The binder covers a surface of short strands and their connecting loops on an RHS repeat protein from Clostridiaceae, where exposed backbone lies among aromatic, aliphatic and acidic side chains. The target sequence may be a single domain of that protein, and the binder is a helical minibinder of 87 residues. All structures and outcomes described here are computed predictions, and none has been measured.

Target: MDRRVQYVYDAAGNALKRTLLGADGECLESSTRYDLKDRATHRTNPAGGVTRYLYDRNDRLRKEISPYGYEPESDDGAGVSYTYDSRGNRIRTTNALGEVVQELSYNLRNQPVIQKDTFVFL

Starting binder: SKGLSLEEKAELLIKIQAEYLKAKKEKDPKKRSEEVKKSSQEFMKVHREILKGLNLESKRRFEKIKPENYENAEDFEKDLREVIENN

Structure prediction before any mutation:
Amino acid sequence: MDRRVQYVYDAAGNALKRTLLGADGECLESSTRYDLKDRATHRTNPAGGVTRYLYDRNDRLRKEISPYGYEPESDDGAGVSYTYDSRGNRIRTTNALGEVVQELSYNLRNQPVIQKDTFVFL
Amino acid sequence: SKGLSLEEKAELLIKIQAEYLKAKKEKDPKKRSEEVKKSSQEFMKVHREILKGLNLESKRRFEKIKPENYENAEDFEKDLREVIENN
């Protein structure tokens, strides 16, 4: 029984689509959309769920919206968001409900020295 | 799902979950993939719409109500109705 994985790429070499073809005819397809800076902006899983990635002006992940939060009409939604200090360390994580779930501070070697976890999960 | 009440959306989600569970039992792997994808997409859409109508406490409980977390429709329906009734 032969299994195949097929890939499609854009001209910049970004993987646009990945398809797993089972020998029994099962087809599991995922896809990725990219912005003009070649950053992944949307990933569609085989179930058709979209994960949306939003970036800050320093190319750091600012917000990740799960398929359960993503709203196609606005191309946005409730998601996990992150903030960073001036050195690029992640200092705050806020869940999709708007609750701060983690805060960190760092020393001059960018090592975490204080970690505050308010909620355990997403 | 525009114009539906929160309770009507919950009934729709229960129906979609039943479709998901049925799709998972499809013996033809190609048909199974297509039916799971369709029901999952419908689920995610209605799930978002219900979430918007819930208070914060109910939203926290509702975040755990996802198709893959339930093996039978009765447990799904029980948990969902509890969230809605306590909203």
């Amino acid at each position: 029984m032969d299994r195949r994985v097929q890939y499609v790429y854009d001209a910049a070499g970004n993987a646009l689509k990945r398809t797993l073809l089972g020998a029994d005819g099962e087809c599991l397809e995922s896809s990725t959309r990219y912005d003009l800076k070649d950053r992944a902006t949307h990933r569609t899983n085989p179930a058709g769920g979209v994960t949306r990635y939003l970036y800050d002006r320093n190319d750091r992940l600012r917000k990740e919206i799960s398929p359960y939060g993503y709203e196609p009409e606005s191309d946005d939604g409730a998601g996990v968001s992150y903030t960073y200090d001036s050195r690029g360390n992640r200092i705050r994580t806020t869940n999709a409900l708007g609750e701060v779930v983690q805060e960190l501070s760092y020393n001059l070697r960018n090592q975490p020295v204080i970690q505050k976890d308010t909620f355990v999960f997403l | 799902s525009k114009g539906l009440s929160l309770e009507e959306k919950a009934e729709l989600l229960i129906k979609i979950q039943a479709e998901y569970l049925k799709a998972k039992k499809e013996k033809d792997p190609k048909k199974r993939s297509e039916e799971v994808k369709k029901s999952s997409q419908e689920f995610m859409k209605v799930h978002r719409e219900i979430l918007k109508g819930l208070n914060l406490e109910s939203k926290r409980r509702f975040e755990k109500i996802k198709p893959e977390n339930y093996e039978n429709a009765e447990d799904f329906e029980k948990d969902l109705r509890e969230v809605i009734e306590n909203n």

In the starting model, the binder's second helix supplies most of the interface. Its Phe43, Met44, His47 and Arg48 gather around the target's Tyr68, and Arg48 also hydrogen bonds to the backbone of that target loop. Binder Lys52 and Arg60 form salt bridges with target Glu71 and Glu99, respectively. Each candidate is made from the current lead, initially this design, and compared with it.

The first candidate, P29N/S33D/L56P/E68L, ranks far lower. In the lead, binder Pro29 rests against target Asp24 and Glu26, and binder Leu56 against target Leu97 and Glu99, while the other two edited residues only graze the target. The candidate cannot be placed with confidence. Proline may disturb the third helix, and aspartate may be repelled near target Glu26, but neither effect is tested separately.

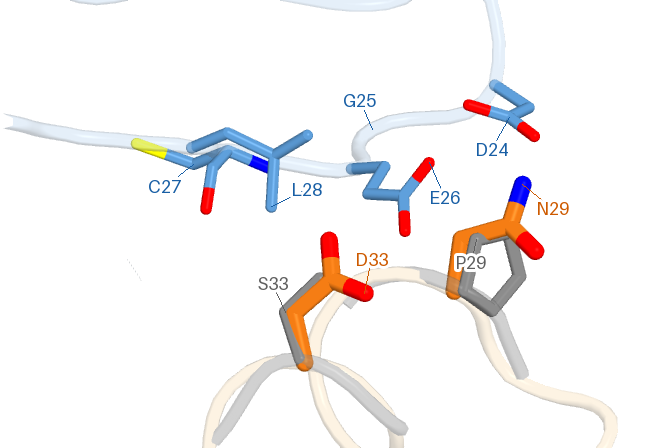
P29N and S33D near target Asp24 to Leu28, with the candidate laid onto the earlier pose; old side chains are gray, new ones orange and target residues blue. Here and below, any dashes link polar atoms that lie close in one sampled model; some don't hold up in repeat predictions, and the text doesn't count them.

L51F ranks higher and becomes the current lead. Leu51, in the binder's second helix, has no persistent contact with the target, whereas phenylalanine reaches target Leu97. The larger ring probably buries more of this nonpolar side chain, outweighing the loss of contact between binder Arg48 and target Tyr68.

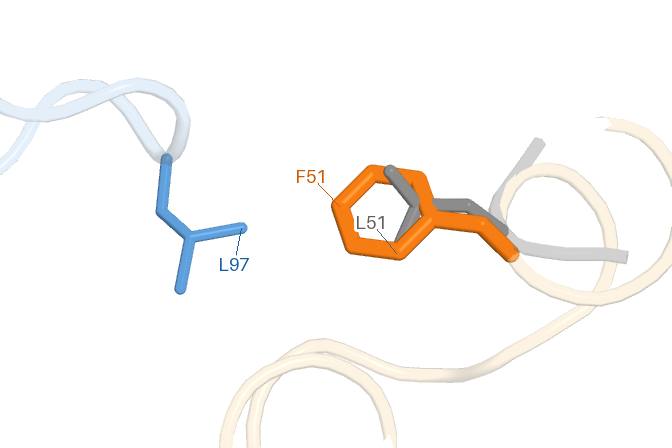
L51F beside target Leu97.

With E63M/P67V, the design ranks higher, and both edits are carried forward. Glu63 in the binder's third helix makes no lasting contact, but methionine lies against target Leu97, a suitable partner for a flexible nonpolar chain. In the following binder loop, Pro67 only brushes target Tyr68, while Val67 hydrogen bonds to it through the backbone, perhaps because valine has the amide hydrogen that proline lacks. Binder Glu68 also gains a hydrogen bond to that tyrosine. Either edit could account for the improvement.

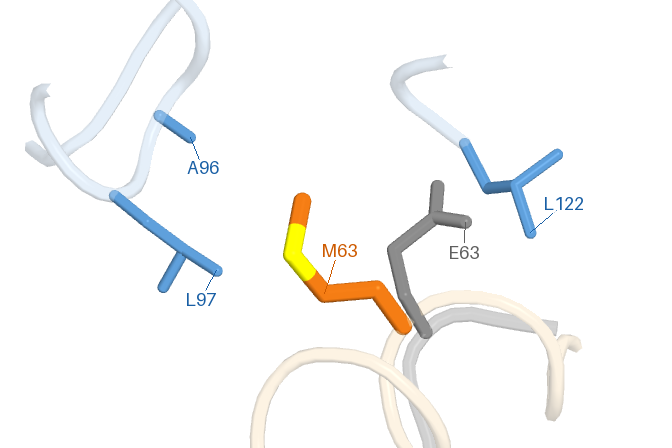
E63M with target Ala96, Leu97 and Leu122.

Q41L/F43L ranks about level with the current lead and is not kept. At binder position 41, leucine exchanges a hydrogen bond to the backbone of target Gly48 for simple packing. At position 43, it no longer reaches target Tyr68. Binder Glu68 settles against that ring instead, which may partly compensate.

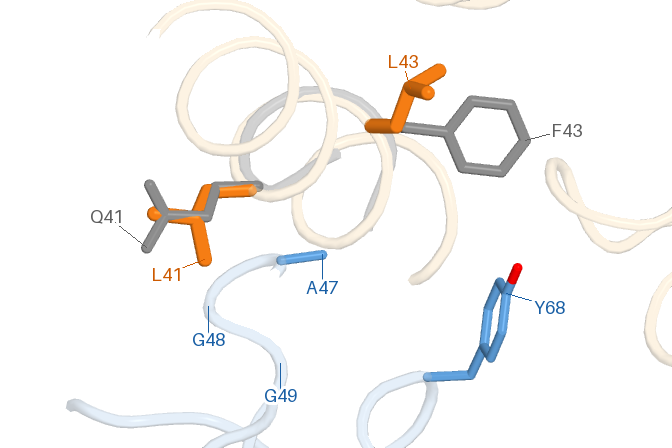
Q41L and F43L with target Ala47, Gly48, Gly49 and Tyr68.

The R48F/R60K candidate ranks far lower. In the lead, binder Arg48 lies along target Tyr68 to Tyr70 and hydrogen bonds to the backbone of target Pro67 and Tyr70, while binder Arg60 pairs with target Glu99. No reliable pose emerges after the edits. Lysine preserves the charge at position 60, so the loss of hydrogen bonding at position 48 seems the likelier cause.

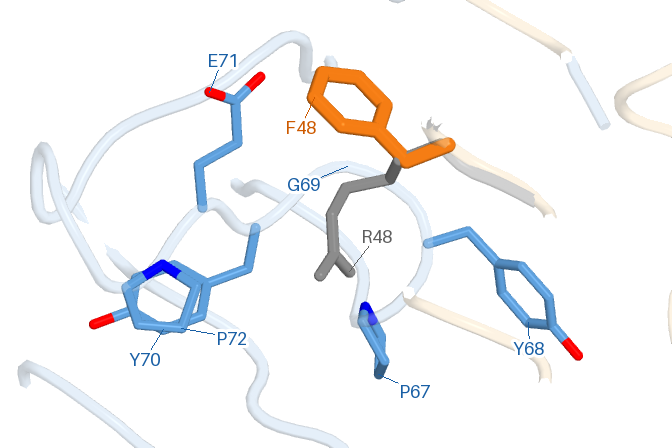
R48F beside target Pro67 to Pro72, with the candidate laid onto the earlier pose.

K37F/F43W/L56F/K66E ranks far below the current lead. All the replaced residues touch the target: Lys37 at target Ala47 and Gly48, Phe43 and Lys66 at target Tyr68, and Leu56 at target Leu97. The added aromatic bulk may crowd the interface, but the candidate's placement is too uncertain to single out an edit.

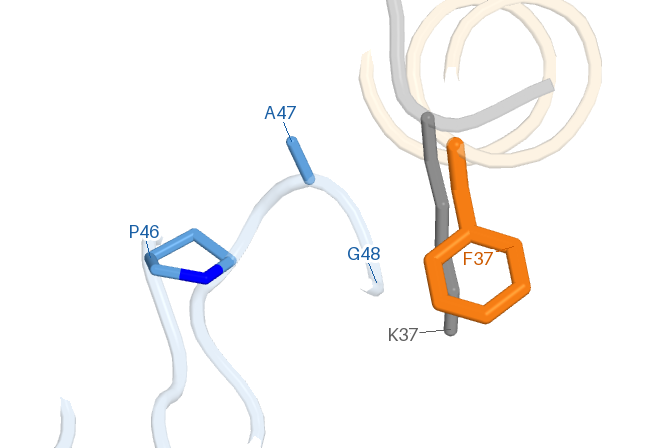
K37F near target Pro46, Ala47 and Gly48.

On its own, R48F ranks far lower, again without a trustworthy pose. This edit is therefore enough to undo the predicted interface, even with binder Arg60 intact. Arginine can lay its long chain along the target loop and donate hydrogen bonds to the carbonyls there, and a phenyl ring has no such donors.

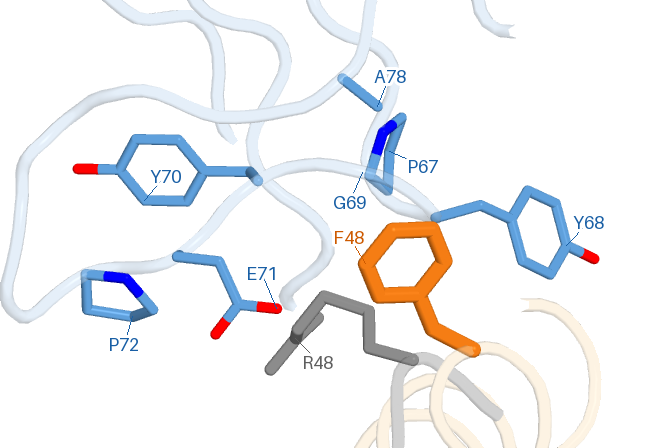
R48F with target Pro67 to Pro72 and Ala78.

For P29E/Q41V/R48K/K66Y, the ranking is far lower, and the binder finds no well-defined position. The edits alter the binder residues that meet target Gly25 and Glu26 (Pro29), Gly48 (Gln41), the loop from Pro67 to Tyr70 (Arg48) and Tyr68 (Lys66). Keeping a positive charge at position 48 does not preserve the pose here, although the accompanying edits prevent a verdict on lysine itself.

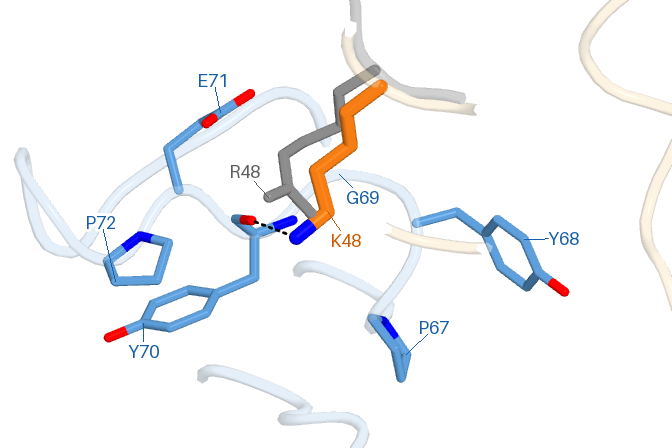
R48K beside target Pro67 to Pro72.

R32Y/S40G/R61K/K64F ranks higher and takes over as the current lead. Arg32, in the binder's second helix, gives up salt bridges with target Asp24 and Glu26, and tyrosine spreads over target Gly25, Glu26 and Cys27. In the third helix, Lys64 has no stable partner, whereas Phe64 meets target Phe121. Binder position 40 still only skims target Ala47, and position 61 stays clear of the target. Elsewhere, binder Lys37 gains contact with target Glu29, while binder Leu56 and Lys59 leave target Leu97. The new aromatic packing is a plausible source of the gain, but no edit is isolated.

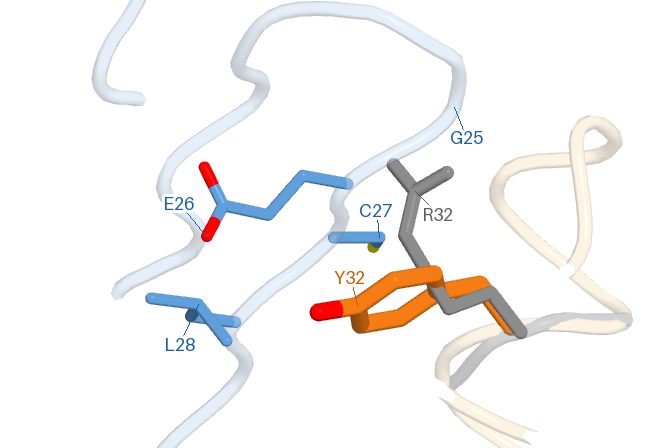
R32Y with target Gly25 to Leu28, with the previous binder laid onto the new pose.

K27R/D28A/Y32H/K66E leaves the ranking essentially unchanged and is not adopted. Binder His32 retains tyrosine's contact with target Glu26 and Cys27, loses Gly25, and adds a hydrogen bond to the Cys27 backbone. In the preceding binder loop, Arg27 sits more loosely against target Asp24 than lysine does, and position 28 remains marginal. Binder Glu66 touches target Tyr68 just as lysine does, suggesting that its charge matters little.

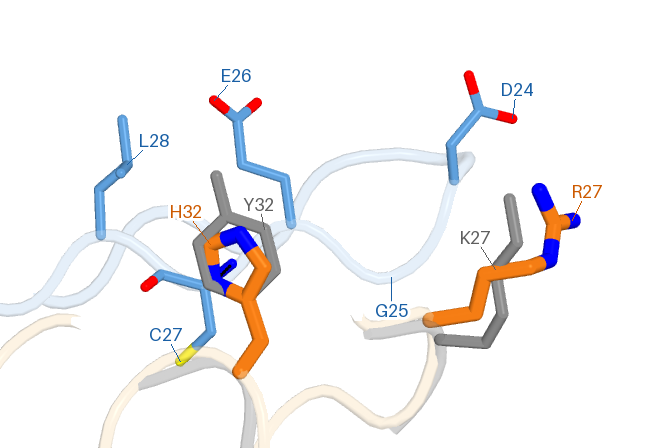
Y32H and K27R with target Asp24 to Leu28.

F43M/R48W ranks far lower. Binder Met43 loses the contact that phenylalanine makes with target Tyr68. Binder Trp48 lies against target Tyr68, Gly69 and Ala78, but lacks arginine's hydrogen bond to the backbone of target Tyr70. Bulk apparently cannot replace that bond, although the edit at position 43 may share responsibility.

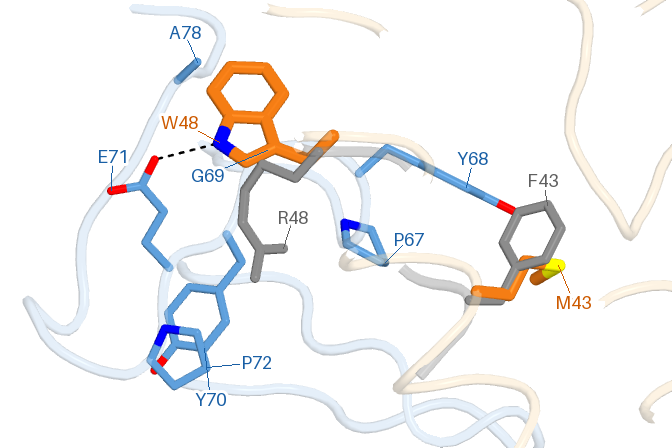
R48W and F43M with target Pro67 to Pro72 and Ala78.

Taken alone, Q41L ranks far below the current lead. Leucine still touches target Gly48 but cannot hydrogen bond to its backbone, and binder Pro29 and Tyr32 both lose contact with target Gly25. The same edit is neutral alongside F43L on an earlier lead, so the value of glutamine's bond seems to depend on the rest of the interface.

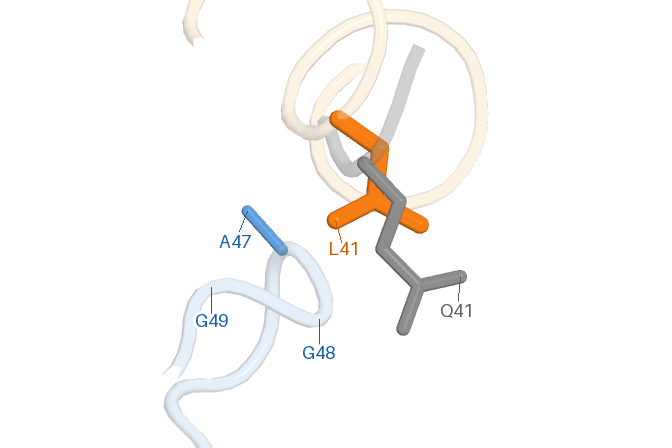
Q41L with target Ala47, Gly48 and Gly49.

The combination M44Y/H47V/F64D/E68W ranks far lower. Binder Tyr44 gains a hydrogen bond to target Asn45 but abandons target Tyr68, which binder Val47 still touches. Binder Trp68 also leaves that tyrosine, giving up a hydrogen bond and moving to target Ala47, and binder Asp64 loses target Phe121. These losses may together outweigh the new contacts.

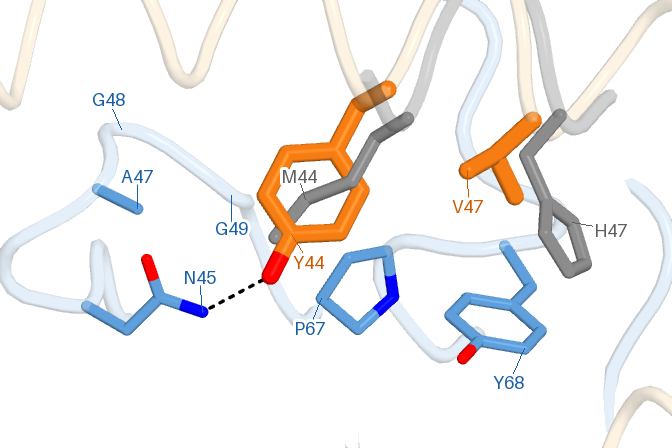
M44Y and H47V with target Asn45, Ala47 to Gly49, Pro67 and Tyr68.

F43I/K52R ranks lower. Binder Arg52 maintains lysine's salt bridge with target Glu71, while binder Ile43 falls out of contact with target Tyr68. Binder Lys37 also parts from target Glu29. The missing ring may contribute, but leucine loses the same contact in a candidate that ranks level, so this is an incomplete explanation.

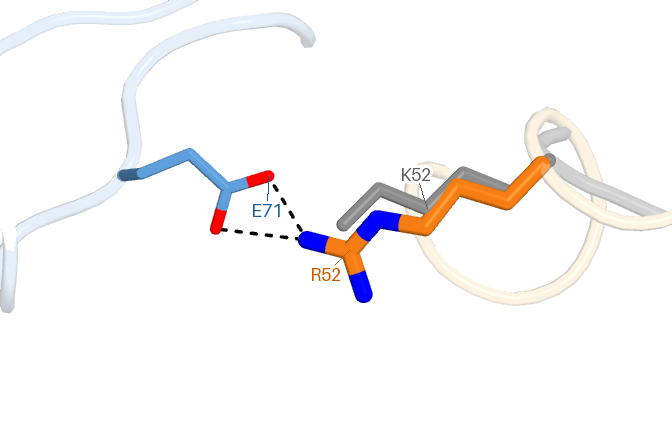
K52R beside target Glu71.

N55P ranks about the same as the current lead, which is retained. Neither asparagine nor proline at this binder loop position engages the target steadily, which probably explains the tolerance.

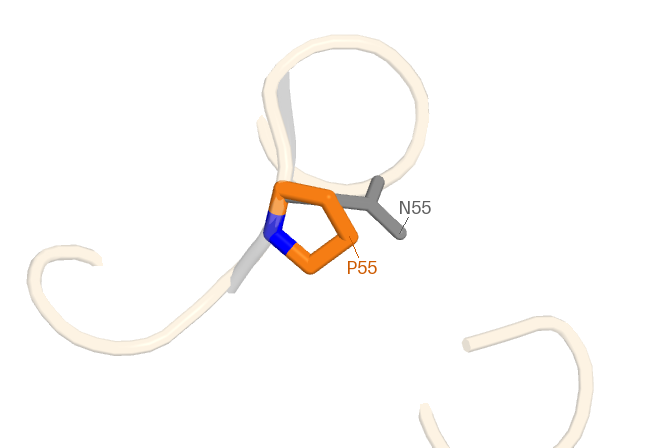
N55P, with no target residue close enough to be drawn.

K27L/K37E/Q41K/R48L ranks far lower and yields no dependable pose. In the lead, binder Lys27 touches target Asp24, Lys37 forms a salt bridge with target Glu29, and Gln41 and Arg48 hydrogen bond to target backbone. Glutamate at position 37 would face a like charge, and leucine at position 48 cannot bond to the loop. Their separate effects are unresolved.

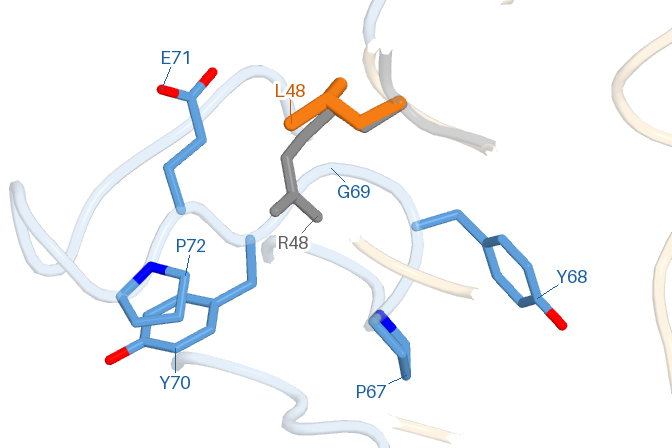
R48L beside target Pro67 to Pro72, with the candidate laid onto the earlier pose.

The best design overall carries R32Y/S40G/L51F/R61K/E63M/K64F/P67V. It ranks far higher than the starting binder and has a confidently predicted interface, in which binder Met63 now rests against target Leu122.

Final binder: SKGLSLEEKAELLIKIQAEYLKAKKEKDPKKYSEEVKKSGQEFMKVHREIFKGLNLESKRKFMFIKVENYENAEDFEKDLREVIENN

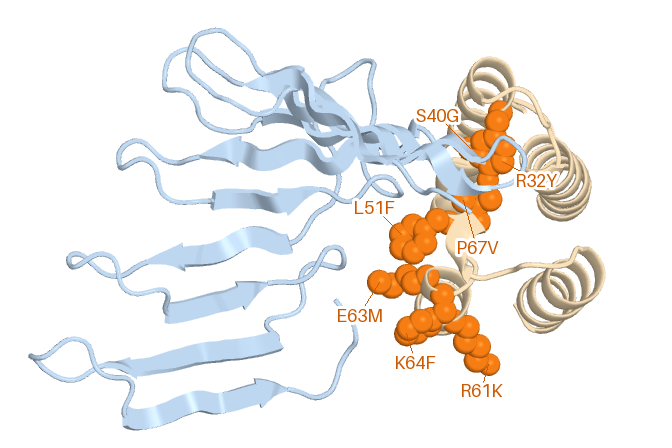
The whole final complex, with the target pale blue, the binder pale orange and side chains that differ from the start as orange spheres.

The predictions favor a binder that hydrogen bonds to the target's exposed backbone and covers its nonpolar side chains. Arginine at binder position 48, against the target loop from Tyr68 to Glu71, is the clearest preference: every candidate that replaces it ranks far lower, although only phenylalanine is tested alone. In the final design, position 41 favors glutamine bonded to target Gly48. Binder Phe43, Met44, His47, Val67 and Glu68 surround target Tyr68, and positive side chains at binder positions 37, 52 and 60 complement target Glu29, Glu71 and Glu99.

Phenylalanine at binder position 51, against target Leu97, is the one gain traced to a single edit. Support for a ring at position 32, methionine at 63 and phenylalanine at 64 comes from combined edits, and positions 55 and 66 appear tolerant. The predictions argue against trading the hydrogen bonds at positions 41 and 48 for hydrophobic bulk and, less firmly, against thinning the contacts around target Tyr68 or placing acidic residues opposite the target's glutamates.